# Antibody variants against a bacterial ester cyclase

The target, a bacterial ester cyclase: MTESRALRALREAIVLEHMESQNDHDFDTSLNTFPHPRYEIMASGQVLDGVDAVRAYWQRTRAAFPDQRNKVIDVHHADDAVIVEFELQGTHLGSLIGEEVTGRSFKVRMVGFFLFDKDVLVCQRVYGDTATVMAQLGMLKVPEKF

The starting antibody Fv: VH: QVQLQESGPGLVKPSETLSLTCTVSGFSITSVNVHWVRQAPGKGLEWLGVIKPNGSTDYNTPFTSRLTISVDTSKNQFSLKLSSVTAADTAVYYCARENSQVFDHWGQGTLVTVSS VL: EIVLTQSPDFQSVTPKEKVTITCRASQSVGVYLHWYQQKPDQSPKLLIKHRLVLESGIPSRFSGSGSGTDFTLTINSLEAEDAATYYCQQSDDLPWTFGQGTKLEIK

The two are predicted to dock like this:
Amino acid sequence: MTESRALRALREAIVLEHMESQNDHDFDTSLNTFPHPRYEIMASGQVLDGVDAVRAYWQRTRAAFPDQRNKVIDVHHADDAVIVEFELQGTHLGSLIGEEVTGRSFKVRMVGFFLFDKDVLVCQRVYGDTATVMAQLGMLKVPEKF
Amino acid sequence: QVQLQESGPGLVKPSETLSLTCTVSGFSITSVNVHWVRQAPGKGLEWLGVIKPNGSTDYNTPFTSRLTISVDTSKNQFSLKLSSVTAADTAVYYCARENSQVFDHWGQGTLVTVSS
Amino acid sequence: EIVLTQSPDFQSVTPKEKVTITCRASQSVGVYLHWYQQKPDQSPKLLIKHRLVLESGIPSRFSGSGSGTDFTLTINSLEAEDAATYYCQQSDDLPWTFGQGTKLEIK
């Protein structure tokens, strides 16, 4: 169906604009991809609802990892979501949660669920591998094999 | 309004250094990557290199020994120097702004002819 | 180095017809494939970014599709002003590379 194909293309364009604007530190463009910004950070259980909460989160993460970037690996479509497999990387140059700054870099696979109501982006739900990040930063020992 | 404009000598002798300037306006030169791309007459586009906000550069492999890209923030200018030129370096040279990993704005281009 | 191969190299087309240009990458570039239009004696102009996103101000008759290694630029109803050379470009990995170009001419 051409309408379904068109909806998927529009949703994907919104998602890619959101993700690429994050790499440019253009948070105004990132915010404008949501009518009401909402992030769900599954690694911490945080829900960030509204412009102020979401912008503050981005500012904190970029203070800790000033070179943080995402790279899209693959994009999948569900009835009400665009699911992005991406790689996140950054260098630990500021404290995020009170920890000692390590100066080390991380690179991990992430999954973002961009939840839609038709063509309206409602929420980004983010799953991350905190254990691997902490191991790469030298803050945790993780078994290399299970 | 984002603008980029190339300038420099249109004629360069073989074995000398080709030197170009890209003057920019409408954006912060410390916030985006700027690239140089060239196009030989009747040929396609060839990426030369990039300078990042922190001053670091990456050059296309054939040019690593001859190419220097630099920035002068006080003049809102980027520079390209290509040493030891030959007739094969005759081309239109473009500077281009990168946004979200694409070239969203290009200069007009300047033709440089390498001829004795 | 990622090689981008466009097809066709040249096409002569009647106005109002649909035009399709393909770009094949020598390895996956994911979503990082872009399309530019270059008219004679002009600089390139961005048409489509990230395989399918139409740049602001570009007419809706242009569209993009594909992923991975195989990409397509489509002009659904060709206008006389669309006579130009079209280039694909990848930004997945350095060095960034362009296809060889596809020249469109109006009959």

The binding site spans an acidic helical surface, including Glu12, Glu17, Glu20 and Asp24, a neighbouring loop, and a strand carrying Arg69, Lys71 and Val72. Target residues have no prefix, while H: and L: mark the antibody's heavy and light chains, each numbered sequentially.

All structures and binding outcomes here are computer predictions, not measurements. Each candidate is made from and compared with the parent sequence, meaning the best design so far.

## L:Leu52→Ser

Q: What happens when L:Leu52 in CDR-L2 becomes serine?

A: Predicted affinity is about the same, and the parent sequence stays. Leucine rests against Glu12 and Ala13, whereas serine hydrogen-bonds to Glu12. Hydrogen bonds also appear from H:Gln101 to Arg69 and from L:Tyr32 to Glu20, so polar gains may offset the lost packing.

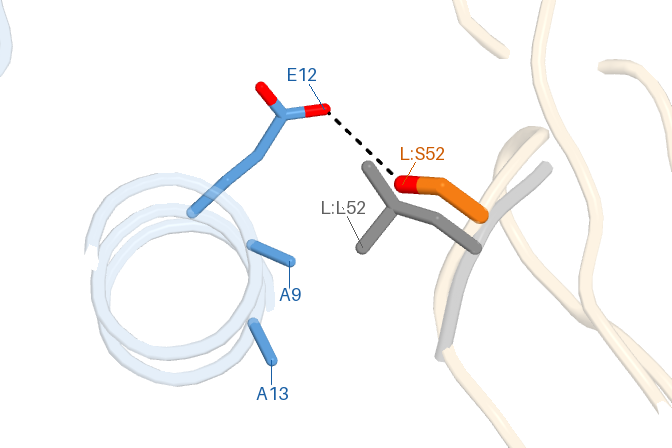
L:Leu52→Ser near Ala9, Glu12 and Ala13, with the old side chain gray, the new one orange and target residues blue. Here and below, any dashes link polar atoms that lie close in one sampled model; the description keeps to bonds found in a majority of the models.

## L:Tyr32→Val

Q: How does valine compare with L:Tyr32 in CDR-L1?

A: The candidate ranks lower and is dropped. Tyrosine lies against Lys71 and Val72 and hydrogen-bonds to the Val72 backbone. Valine lacks its reach and its hydroxyl, a plausible cause, though the complex is too uncertain to assign new contacts.

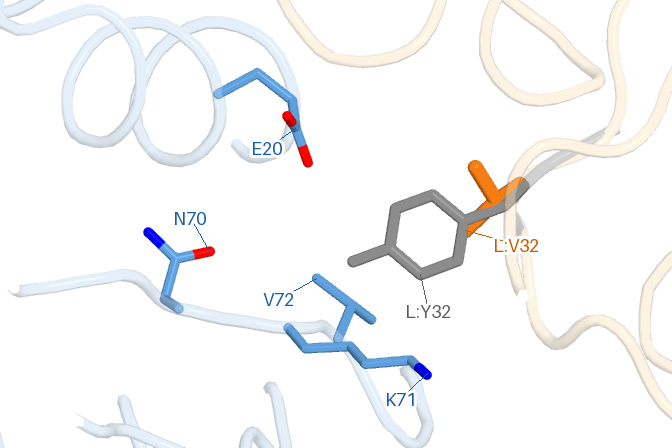
L:Tyr32→Val overlaid on the parent's pose, near Glu20, Lys71 and Val72.

## H:Ser100→His and L:Asp92→Glu

Q: What follows from histidine at H:100 in CDR-H3 with glutamate at L:92 in CDR-L3?

A: By the model, this candidate is far less likely to bind, and neither replacement is kept. In the parent sequence, H:Ser100 touches Glu20 and hydrogen-bonds to Asp24 through both backbone and side chain. L:Asp92 holds Lys71 with a salt bridge and a backbone hydrogen bond. Either larger residue could disturb this geometry, but no reliable binding mode emerges to show how.

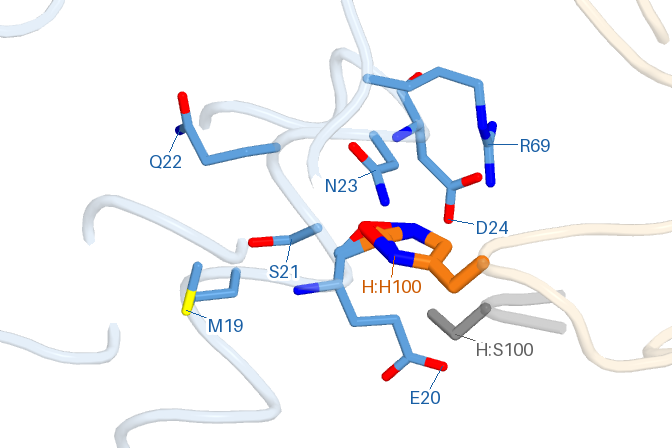
H:Ser100→His, with Glu20, Ser21, Asp24 and Arg69.

## L:Tyr32→Trp

Q: What does a larger aromatic ring, tryptophan, do at L:32?

A: Predicted affinity is far lower, so tyrosine stays. The model cannot place this antibody with confidence. Taken with the valine result, this suggests that the surface at Lys71 and Val72 suits tyrosine's particular shape and hydrogen bonding.

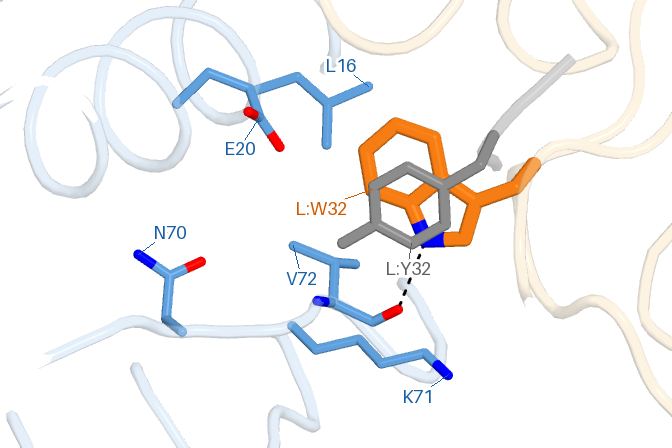
L:Tyr32→Trp, with Leu16, Glu20, Lys71 and Val72.

## H:Asn99→Pro and H:Ser100→Asp

Q: How does CDR-H3 respond to proline at H:99 and aspartate at H:100?

A: The pair ranks far lower and is discarded. H:Asn99 only grazes Asp24, while H:Ser100 hydrogen-bonds to it, and the candidate has no dependable structure for comparison. Aspartate may be repelled by Glu20 and Asp24, or proline may distort the loop. The two effects cannot be separated.

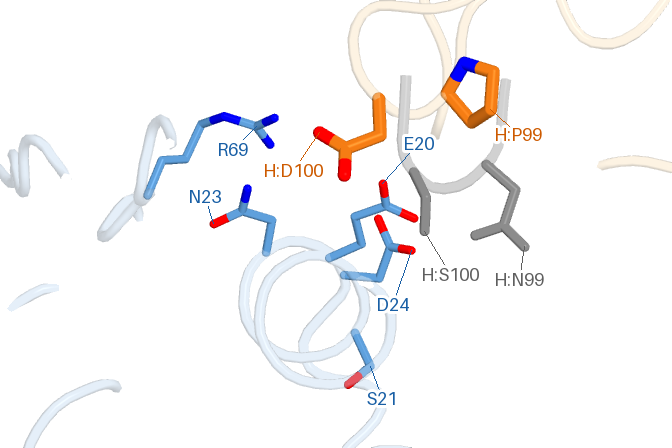
H:Asn99→Pro and H:Ser100→Asp, near Glu20, Asp24 and Arg69.

## L:Leu52→Gln

Q: What is the effect of glutamine in place of L:Leu52?

A: Predicted affinity is far higher, and this becomes the parent sequence. Where leucine meets Glu12 and Ala13, glutamine lies against Ala9 and hydrogen-bonds to its backbone. Elsewhere, H:Gln101 gains a hydrogen bond to Glu20 and L:His50 settles against Leu16. The long, neutral amide may help the whole antibody sit better along the helix.

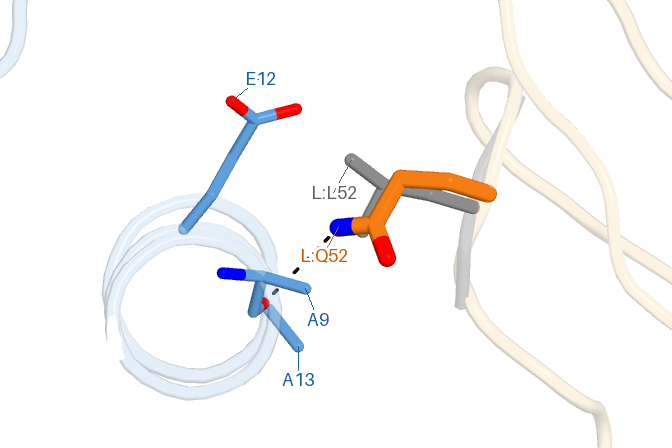
L:Leu52→Gln, with Ala9, Glu12 and Ala13.

## H:Gln101→Trp

Q: What if H:Gln101 in CDR-H3 becomes tryptophan?

A: The model finds binding far less likely, and the replacement is dropped. Glutamine hydrogen-bonds to Glu20, while tryptophan leaves the antibody's placement uncertain. Its rigid ring may be too bulky for this polar spot.

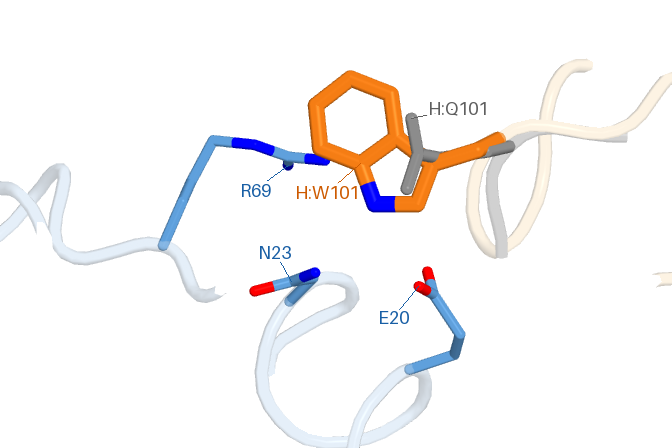
H:Gln101→Trp overlaid on the parent's pose, near Glu20, Asn23 and Arg69.

## L:Gln52→Arg

Q: How does positively charged arginine fare in place of L:Gln52?

A: It ranks far lower, so glutamine remains. Arginine touches Ala9 and forms a salt bridge with Glu12, but the hydrogen bond to the Ala9 backbone disappears. L:Asp92 also loses its backbone hydrogen bond to Lys71, suggesting that the new charge pair comes with a shift that costs contacts elsewhere.

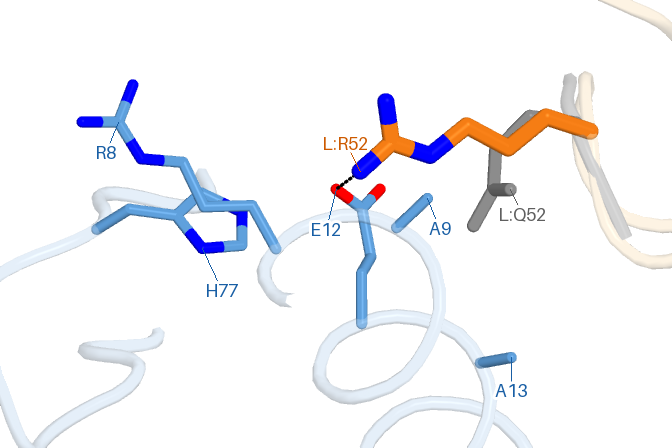
L:Gln52→Arg, with Arg8, Ala9, Glu12 and Ala13.

## H:Gln101→Ser

Q: What comes of shortening H:Gln101 to serine?

A: The candidate is more likely to bind, by the model, and becomes the parent sequence, retaining L:Gln52. Both side chains hydrogen-bond to Glu20, so contacts alone do not explain the gain. Serine may make the bond with less crowding or less loss of flexibility.

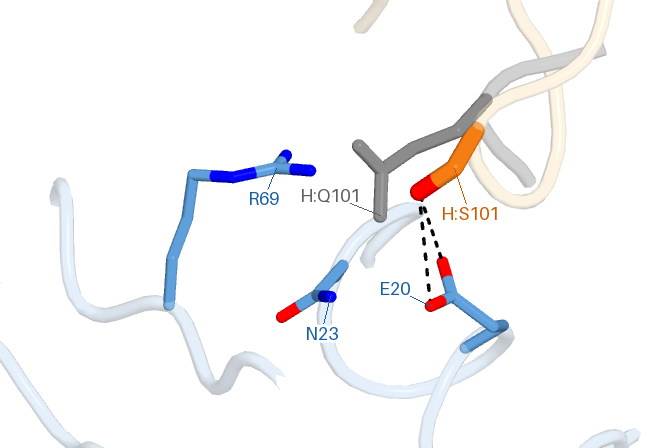
H:Gln101→Ser, with Glu20, Asn23 and Arg69.

## L:Gln52→Phe

Q: How does phenylalanine compare with L:Gln52?

A: The two rank about level, and glutamine is retained. Phenylalanine gives up the hydrogen bond to the Ala9 backbone but covers both Ala9 and Glu12. Packing apparently compensates, so that bond does not seem essential.

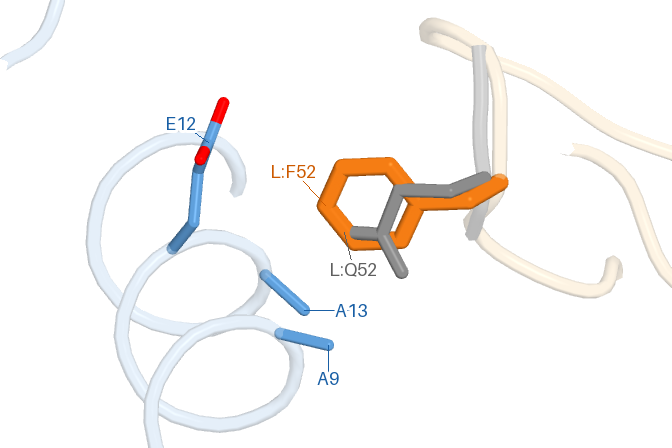
L:Gln52→Phe, beside Ala9, Glu12 and Ala13.

## H:Asn54→Ser and L:Arg51→Lys

Q: What happens with serine at H:54 in CDR-H2 and lysine at L:51 in CDR-L2?

A: Predicted affinity is essentially unchanged, and neither is carried forward. H:54 makes no lasting target contact in either form. Lysine preserves arginine's salt bridge with Glu12, which may be what matters at L:51, although L:Gln52 loses its packing against Ala9.

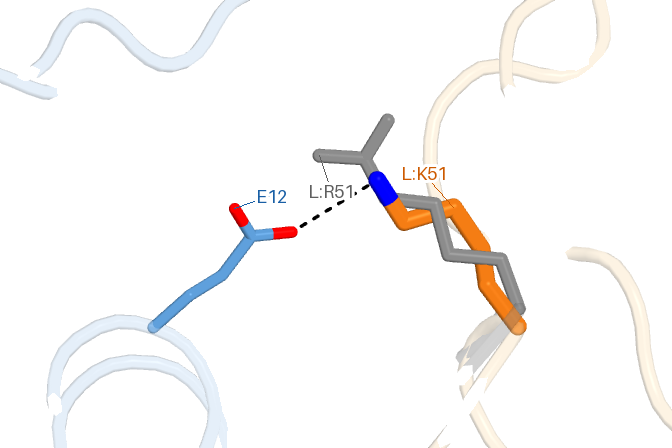
L:Arg51→Lys, beside Glu12.

## H:Ser31→Tyr and H:Ser100→Arg

Q: What results from tyrosine at H:31 in CDR-H1 together with arginine at H:100?

A: The candidate ranks higher, and both replacements enter the parent sequence. H:Ser31 scarcely reaches Asp24, whereas tyrosine rests on His25. H:Arg100 keeps serine's backbone hydrogen bond to Asp24, lies along Glu17, Glu20, Ser21 and Asp26, and forms salt bridges with Glu17, Asp24 and Asp26.

Framework residue L:Lys49 also pairs with Glu17, while L:Gln52 loses its hydrogen bond to Ala9. A long, positive side chain plausibly suits this acidic cluster, but neither replacement is tested alone.

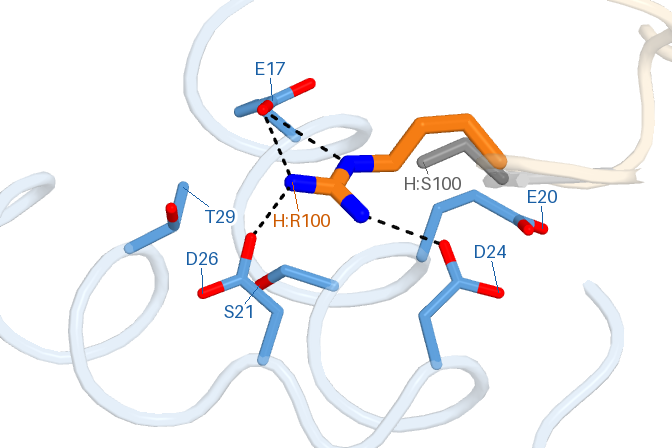
H:Ser100→Arg, with Glu17, Glu20, Ser21, Asp24 and Asp26.

## L:Tyr32→Asn and L:Asp92→Trp

Q: How do asparagine at L:32 and tryptophan at L:92 fare together?

A: Predicted affinity is lower, and the pair is set aside. Asparagine only brushes Glu20, Lys71 and Val72, losing tyrosine's packing and hydrogen bonds. Tryptophan keeps the backbone hydrogen bond to Lys71 and leans on Lys71 and Ile73, but forfeits the salt bridge.

Elsewhere, L:Val31 and L:His50 gain hydrogen bonds. However, H:Tyr31 leaves His25, L:Lys49 loses its salt bridge to Glu17, and H:Glu98 loses one to Arg69 and sits near the like-charged Asp24. The cost may therefore be spread across the interface.

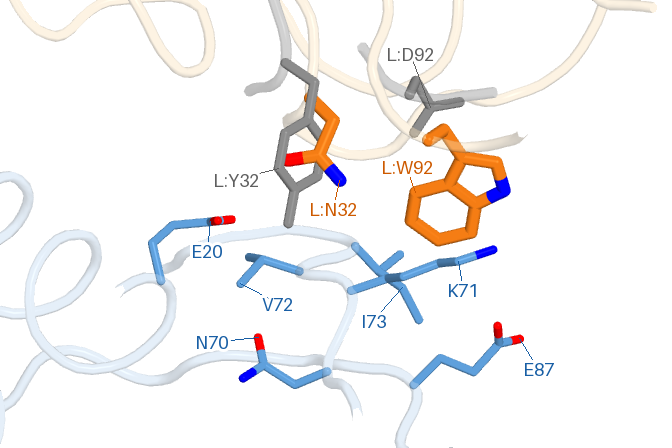
L:Tyr32→Asn and L:Asp92→Trp, with Glu20, Lys71, Val72 and Ile73.

## H:Ser101→Lys

Q: What does lysine do in place of H:Ser101?

A: By the model it makes binding less likely, so serine stays. Serine hydrogen-bonds to Glu20 through backbone and side chain. Lysine forms a salt bridge with Glu20 and a hydrogen bond to the Asn70 backbone, but approaches the positive Arg69, and the L:Lys49 bridge to Glu17 is lost. Repulsion and bulk may outweigh the new bonds.

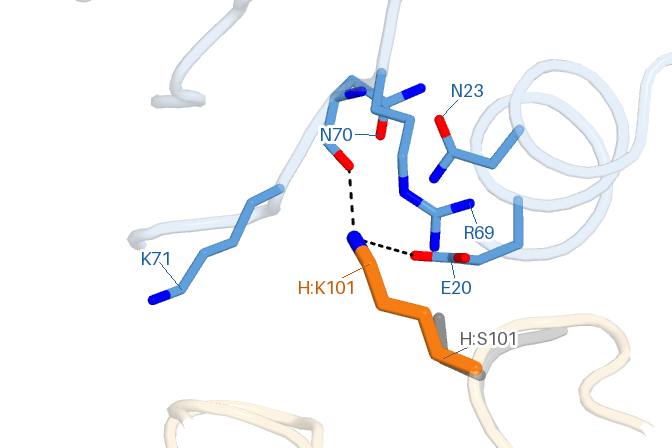
H:Ser101→Lys, with Glu20, Arg69 and Asn70.

## The resulting design

The best design carries H:Ser31→Tyr, H:Ser100→Arg, H:Gln101→Ser and L:Leu52→Gln. It ranks far higher than the start, and its interface is confidently predicted.

Its sequence: VH: QVQLQESGPGLVKPSETLSLTCTVSGFSITYVNVHWVRQAPGKGLEWLGVIKPNGSTDYNTPFTSRLTISVDTSKNQFSLKLSSVTAADTAVYYCARENRSVFDHWGQGTLVTVSS VL: EIVLTQSPDFQSVTPKEKVTITCRASQSVGVYLHWYQQKPDQSPKLLIKHRQVLESGIPSRFSGSGSGTDFTLTINSLEAEDAATYYCQQSDDLPWTFGQGTKLEIK

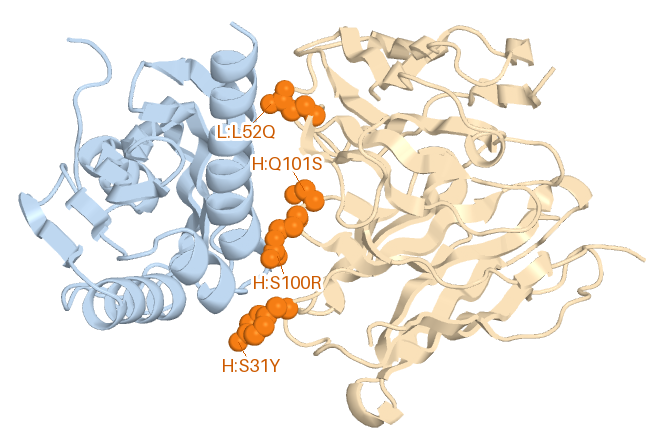
The final complex, with the target pale blue, the antibody pale orange and side chains that differ from the start as orange spheres.

## What this target wants from a binder

Along the acidic surface, the predictions favor well-placed positive charges: arginine at H:100 among Glu17, Asp24 and Asp26 (tested only with H:Tyr31 on His25), lysine at L:49 near Glu17, and arginine or lysine at L:51 facing Glu12. At H:101 they prefer a small hydrogen-bonding residue for Glu20. At L:52 they favor glutamine, with phenylalanine comparable, though contacts only partly explain this preference.

Along the strand, they favor keeping L:Tyr32 against Lys71 and Val72, with the acidic L:Asp92 and H:Glu98 paired to Lys71 and Arg69 respectively.

They disfavor valine or tryptophan at L:32, tryptophan or lysine at H:101, and arginine at L:52. Histidine and aspartate at H:100 also fare poorly, though only tested in pairs. Even on this acidic site, a new salt bridge can accompany lower predicted affinity when it brings like charges together or displaces other contacts.